# Minibinder mutations against a putative 3-methyladenine DNA glycosylase

The target was a putative 3-methyladenine DNA glycosylase from Chloroflexota.

Target sequence: MKKLDRNFFDRPTLTVSRELLGKKIVKIENDGSYYSGIINEVEAYIGETDKACHARVGLTERTKTLYDEAGTLYIYLIYGMYWMLNIVTESKGFPAAILIRSIIPTHGIDMMINNRHQSIAQLTNGPAKFTKAFNIDKSWNGYNICSKTSKIFVTSDTSVNKFLTKYNPRKGINNTPEPWRSLAWNISYHST

Starting minibinder: MTFGDELMDLYIKYQDKEDDKEFQKYFDKILKKHGKSGKFWKPPLVFFLNYRRYQVKRLRRRR

Computed backbone of the complex, before any changes:
């Protein structure tokens, strides 16, 4: 498996978002067992001017990770119980990231079932479902997925040969003012 | 095609080009086609114009 490096993520966020579709995200446990899944839905959050981005308030202790090097994980708690995993994009000092919203499980499904206690169809079809299935929490916040020894990474492998990309409004941002709420920065692929 | 699909296809087509007038022309056509107010959607237009320019400059610095 070939890991995507920092140069992949240090590119325009909308470009990286589109190119992440069909790639595998992988997590390796200490015993050598691993989880993997094909990324099929992401959301882009770009800059201090994006009224839906946490960076809209500027640099703070919470948002500082968004300003870090491309390939850094930004993981935050929502609704008091759900972890959201974002991958930082673009140059250090420019706050942008991609939320992984959904994956199609490909390996480690029994471990995912142990972590979520749900049917295969319901394991990873939501951002909190994904992080729970992969046993990912706040301890991974600030983690560099591009390091040589990284245990969480995205591979260059793709198992999707043909798909239709769809652009929709981002989900769960009802308090974001228009027209930013309606920007089509939820990016997914759809079988034809 | 949805409004989101058309808008993003336009951005992708122009993402490495400095043709602001042409981008804005087609952005306005997409708004009109989908019944969107040009005045209401001006902040995203400004974002896209600035973001395209930022990305072109950034790519030049990495050469």

All structures and outcomes here were computed predictions, and real binding may differ.

## The aromatic side chains of helices 3 and 1

The first trial was Phe48Tyr, in the binder's helix 3, and this form was predicted to perform far worse than the starting design. Phe48 had rested against the target's Leu183 and Trp185, whereas the variant could not be placed reliably. That greasy patch probably offered no partner for the added hydroxyl.

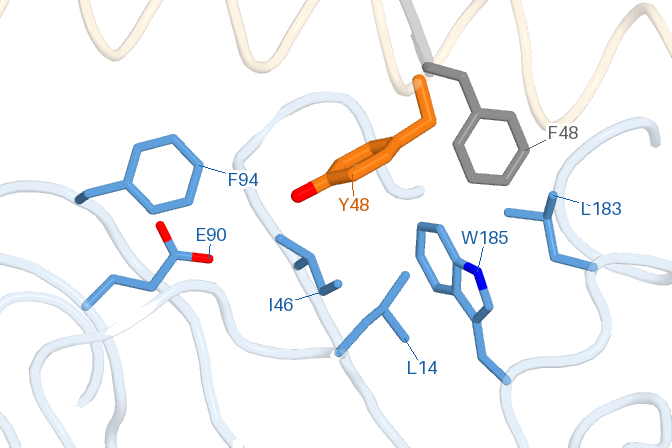
Phe48Tyr near target Leu183 and Trp185, with the old side chain gray, the new one orange and target residues blue. Each close-up shows one of several predicted models, with close polar atoms joined by dashes; the text goes by what most predictions agree on, which may be fewer bonds.

Next came Tyr11Gln in helix 1, and the variant was modelled as binding more weakly than the current lead, still the starting design. Glutamine kept tyrosine's contact with target Leu14 and added a hydrogen bond to target Trp185. However, binder Phe48 came off Trp185, and binder Asp5 and Arg62 lost hydrogen bonds to the target backbone. The new bond apparently did not cover those costs.

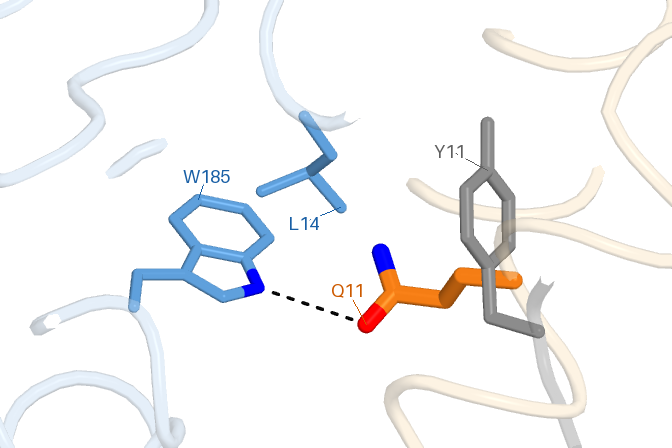
Tyr11Gln with target Leu14 and Trp185.

Relative to the current lead, Phe48Ile seemed in the model to strongly disfavor complex formation. No dependable binding arrangement emerged to replace the packing on target Leu183 and Trp185. Since isoleucine is also hydrophobic, the position probably needed the reach and flat shape of a phenyl ring.

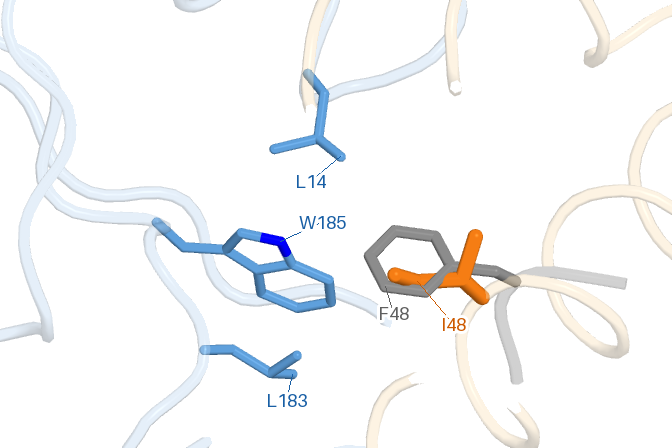
Phe48Ile with target Leu14, Leu183 and Trp185.

Tyr51Met, a turn further along helix 3, was predicted to be highly detrimental to binding. The tyrosine had packed against the target's Ile46, Glu90 and Phe94 while hydrogen bonding to Glu90 and the Thr13 backbone. Methionine has neither the ring nor the hydroxyl for this mixed site, and the variant's placement was uncertain.

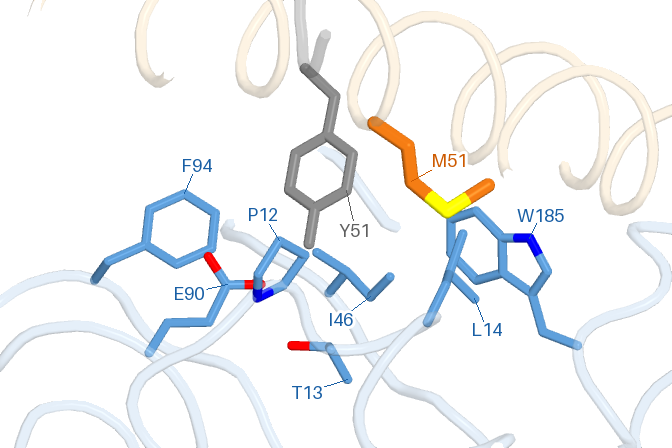
Tyr51Met laid onto the earlier design's pose, with target Thr13, Ile46, Glu90 and Phe94.

## The start of helix 1 and the middle of helix 3

The binder with Asp5Gln was expected to outbind the current lead. In helix 1, Asp5 had hydrogen bonded to the backbone of Tyr167, on a target strand, and Gln5 packed against that residue instead. Binder Met8 also gained contact with target Arg18 and Ile187, and binder Asp9 formed a salt bridge with Arg18. The longer, neutral side chain may have let the helix settle more snugly. This variant became the current lead.

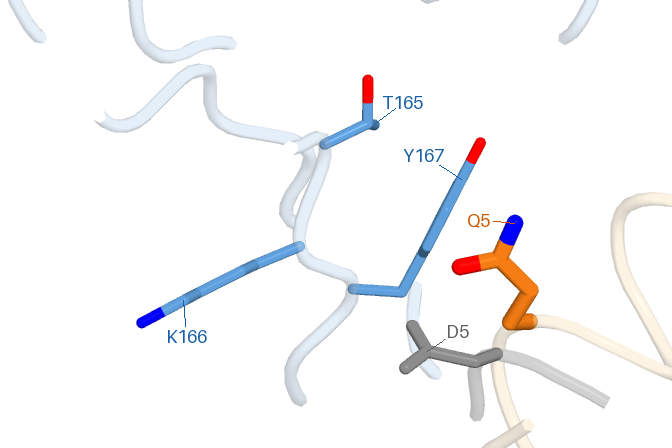
Asp5Gln beside target Thr165, Lys166 and Tyr167.

Against the target, the Tyr51Gly form was predicted to perform far worse than the new lead. Glycine removed the side chain that had linked target Thr13, Ile46, Glu90 and Phe94, and the model found no convincing complex. Its flexibility may also have weakened helix 3.

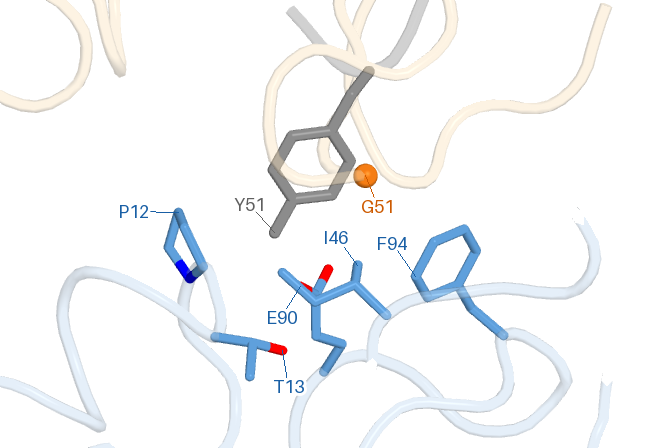
Tyr51Gly laid onto the earlier design's pose, with target Thr13, Ile46, Glu90 and Phe94.

Tyr51Met was then tried with Gln5 in place, and its computed binding was much weaker than the current lead's. This time methionine did reach target Ile46 and Phe94, but the packing on Glu90 and the hydrogen bonds to Glu90 and Thr13 were gone. Hydrophobic contact alone did not appear to replace tyrosine's ring and polar tip.

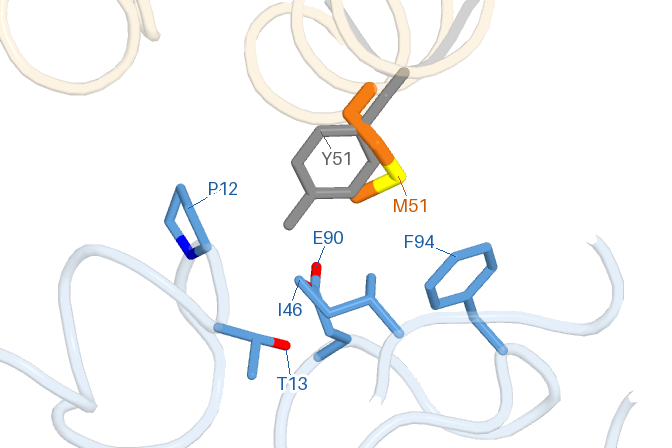
Tyr51Met with target Thr13, Ile46, Glu90 and Phe94.

## The N-terminal end of helix 3

Compared with the current lead, Pro43Leu appeared to strongly disfavor the modelled complex. Binder Pro43 had lain against Pro179 in a target helix, while leucine touched the neighbouring Trp180 instead. Proline is compact and fixes the local backbone, so a larger, more flexible residue may have spoiled a close fit.

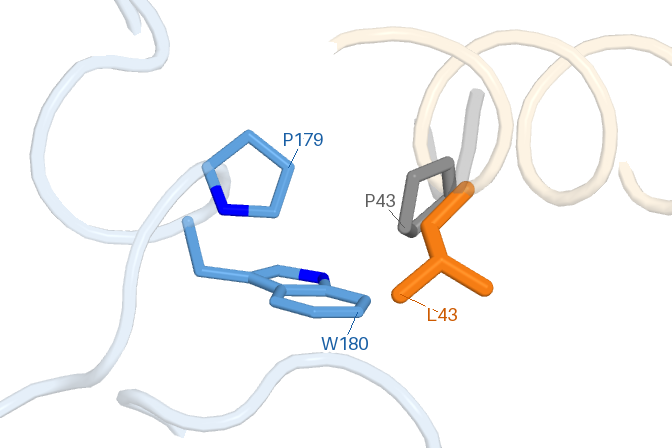
Pro43Leu with target Pro179 and Trp180.

Applied to this binder, Phe40Ile was predicted to harm binding. The ring had covered target Glu178 and Pro179, but isoleucine reached only Pro179. The binder also lost the contacts from its Met8 to target Ile187, its Asp9 to target Arg18 and its Gln15 to target Pro12. Reduced coverage here may have loosened the fit elsewhere.

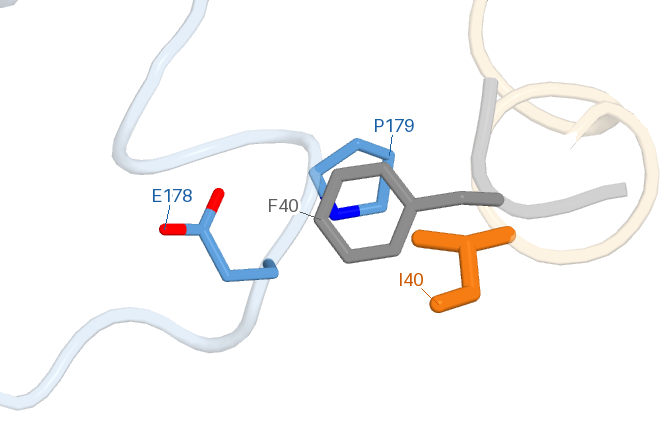
Phe40Ile with target Glu178 and Pro179.

The binder with Trp41Phe fell far short of the current lead in predicted binding. Tryptophan had spanned the target's Pro179, Ser182 and Leu183, whereas phenylalanine held no lasting contact. Being aromatic was apparently not enough without the breadth of the indole.

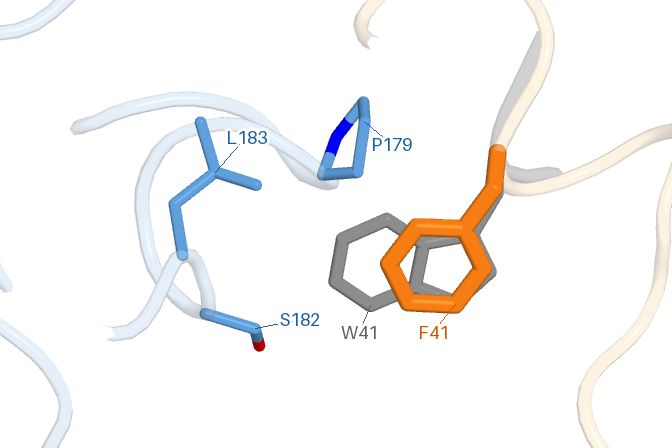
Trp41Phe with target Pro179, Ser182 and Leu183.

## The loop after helix 1 and the flanking helical positions

The Gln15Pro form, altered in the loop after helix 1, was predicted to perform far worse than the current lead. Binder Gln15 had touched target Pro12 and hydrogen bonded to target Thr15, but the variant had no trustworthy docking position. Proline restricts backbone angles and lacks an amide hydrogen, so it may have distorted the loop.

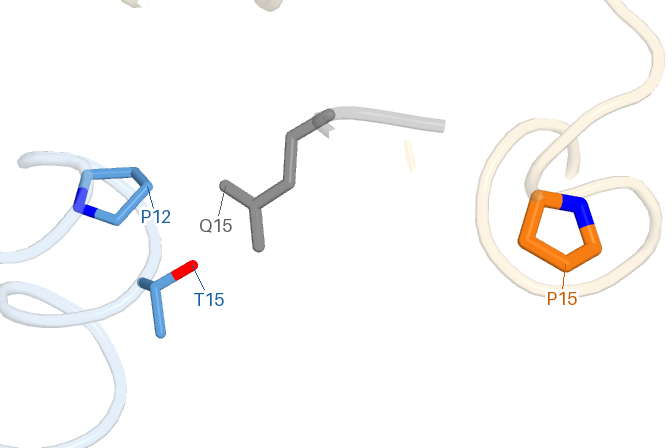
Gln15Pro laid onto the earlier design's pose, with target Pro12 and Thr15.

As for Tyr54Phe in helix 3, the variant was expected to bind more weakly than the current lead. Both rings leaned on target Phe94, so the contacts did not explain the cost of removing the hydroxyl.

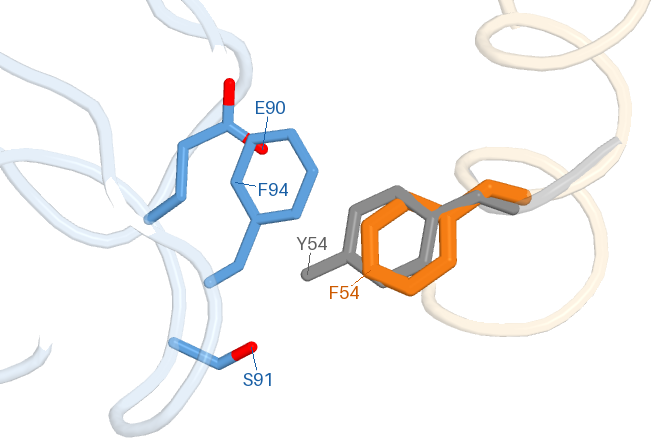
Tyr54Phe with target Glu90, Ser91 and Phe94.

Relative to the current lead, Pro43Trp seemed to heavily disfavor complex formation in the model. Where proline had met target Pro179, tryptophan left the whole complex poorly defined. As with leucine, added bulk or lost backbone rigidity was a plausible cause.

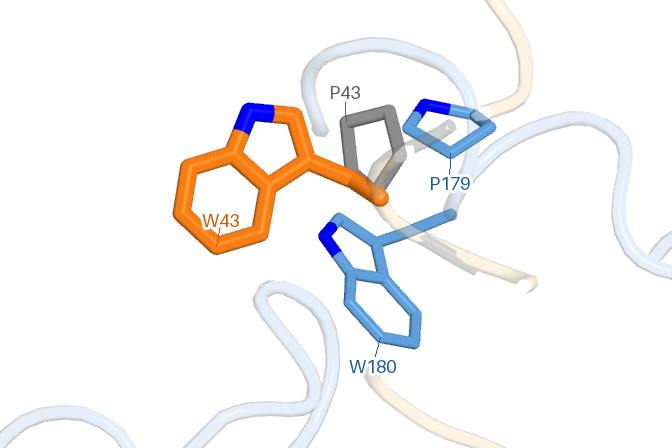
Pro43Trp with target Pro179 and Trp180.

Asp9Trp in helix 1 was predicted to be very damaging to binding. It traded the salt bridge with target Arg18 for packing on target Tyr167. Binder Gln5 gained a hydrogen bond to the Tyr167 backbone, but binder Met8, Gln15 and Trp41 came away from target Ile187, Pro12 and Leu183, respectively. A small acid probably suited the spot beside the arginine better than a bulky ring.

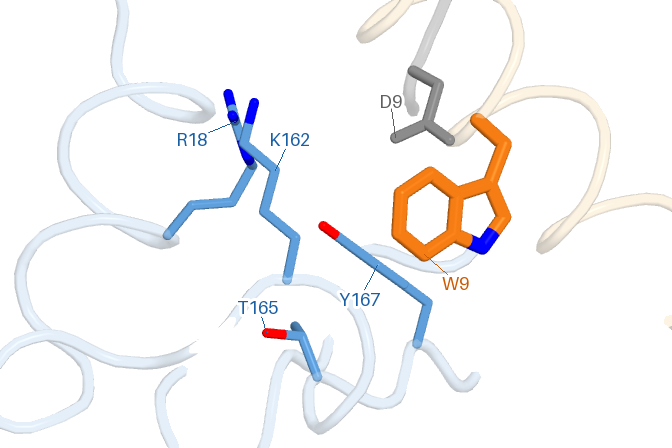
Asp9Trp with target Arg18 and Tyr167.

## The faces toward Trp185, Asp10 and the target's first helix

The binder with Phe48Ile, now on the Gln5 background, was computed to badly underperform the current lead. Phe48 had packed on target Trp185, but isoleucine met Trp180 and the binder shifted. Binder Phe47 left target Ile46 and, along with binder Tyr51, touched target Thr49, while binder Trp41 and Pro44 lost target Leu183. Again the branched side chain seemed a poor stand-in for the ring.

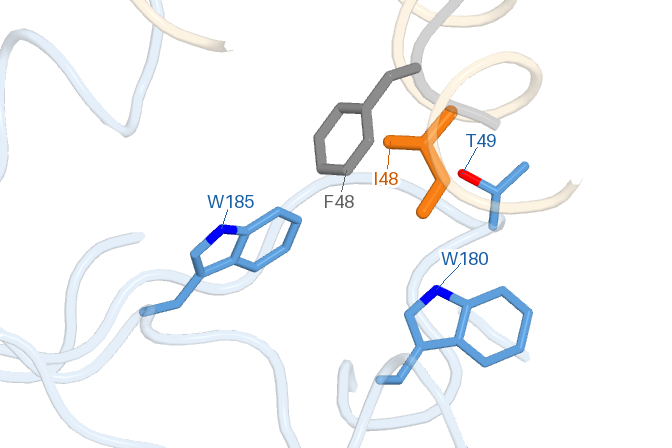
Phe48Ile with the old binder laid onto the new pose, showing target Thr49, Trp180 and Trp185.

Against the target, the Arg58Gly form was predicted to do far worse than the current lead. Near the end of helix 3, arginine had packed on the target's loop residue Asp10, formed a salt bridge with it and hydrogen bonded to its backbone. Glycine made no persistent contact, and binder Met8 and Asp9 also lost target Arg18. Losing a charged anchor and softening the helix could both have contributed.

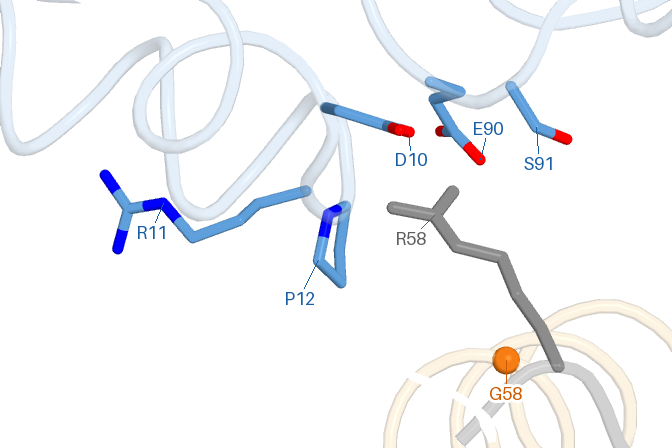
Arg58Gly with target Asp10, Arg11 and Ser91.

With Met8Val in helix 1, the variant was modelled as binding more tightly than the current lead. Methionine had touched target Leu14, Arg18, Tyr167 and Ile187. Valine kept only Tyr167, while binder Tyr11 gained target Pro12. The contacts did not readily explain the gain, though a compact side chain may have been easier to seat. Val8 was carried forward alongside Gln5.

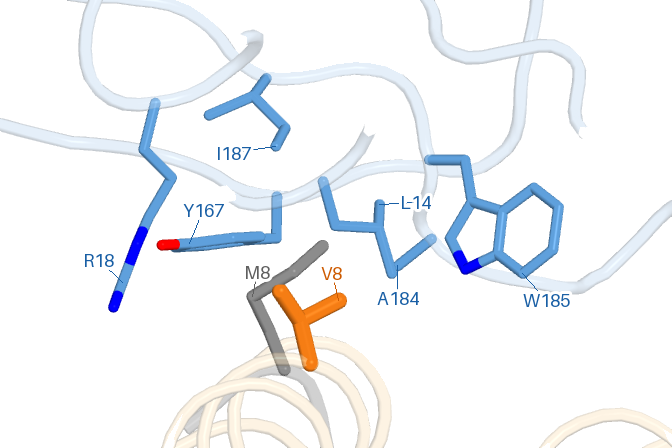
Met8Val with target Leu14, Arg18, Tyr167 and Ile187.

Relative to that lead, Gln15Ala appeared to favor the predicted complex. Alanine stayed against target Pro12 but gave up the hydrogen bond to target Thr15, which binder Ile12 now packed against. Binder Tyr11 and Gln55 lost target Pro12, and binder Arg58 lost a hydrogen bond to target Ser91. Glutamine's bond was evidently dispensable, which suggested that proline's problem had been its backbone constraint. Ala15 was kept.

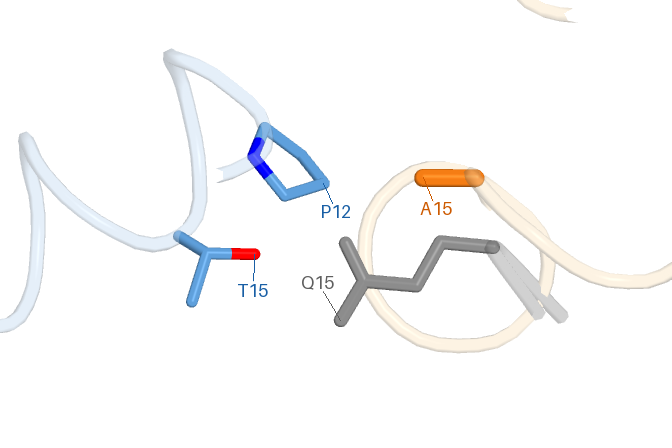
Gln15Ala with target Pro12 and Thr15.

## The interface as a whole

The best design combined Asp5Gln, Met8Val and Gln15Ala. It was predicted to bind far better than the starting design, with a confidently modelled interface.

Final minibinder: MTFGQELVDLYIKYADKEDDKEFQKYFDKILKKHGKSGKFWKPPLVFFLNYRRYQVKRLRRRR

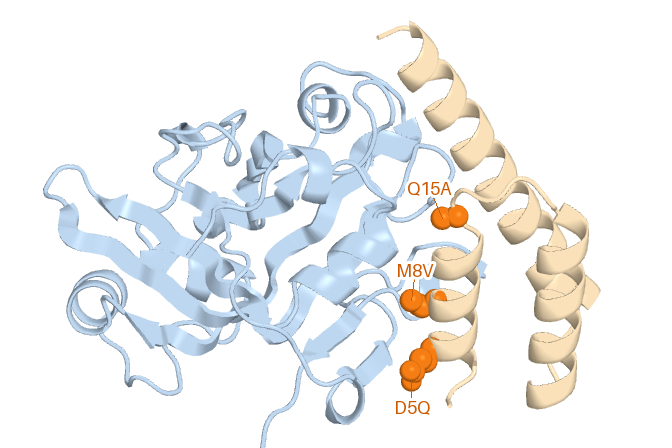
The final complex, with the target pale blue, the binder pale orange and side chains that differ from the start as orange spheres.

Helix 3 sat differently in this final model, although its sequence was unchanged. Binder Leu45 met target Pro179, Trp180 and Leu183, and binder Phe48 met Ile46, Trp180 and Trp185. Binder Arg52 and Arg60 formed salt bridges with target Glu90 and Asp10, respectively, while binder Gln55, Val56 and Leu59 gathered around target Phe94. Binder Tyr51 touched only target Thr49, and binder Tyr54 and Arg58 no longer featured. The exact helix 3 pairings were therefore less certain than the target patches being covered.

On helix 3, the predictions favored large aromatics at binder positions 40 and 41 against target Pro179, a proline at 43, and phenylalanine at 48 against target Trp185. They preferred tyrosine at 51 and 54, and arginine near the acidic target Asp10. On helix 1 and its loop, they favored neutral Gln5 and compact Val8 against target Tyr167, Asp9 opposite target Arg18, Tyr11 on target Leu14, and a small Ala15 beside target Pro12.

They disfavored shrinking the interface aromatics, adding a hydroxyl at binder position 48, putting bulk at 9 or 43, placing proline at 15, and using glycine at 51 or 58. Well-fitted packing and matched charges seemed to count for more than simply adding a hydrogen bond or another contact.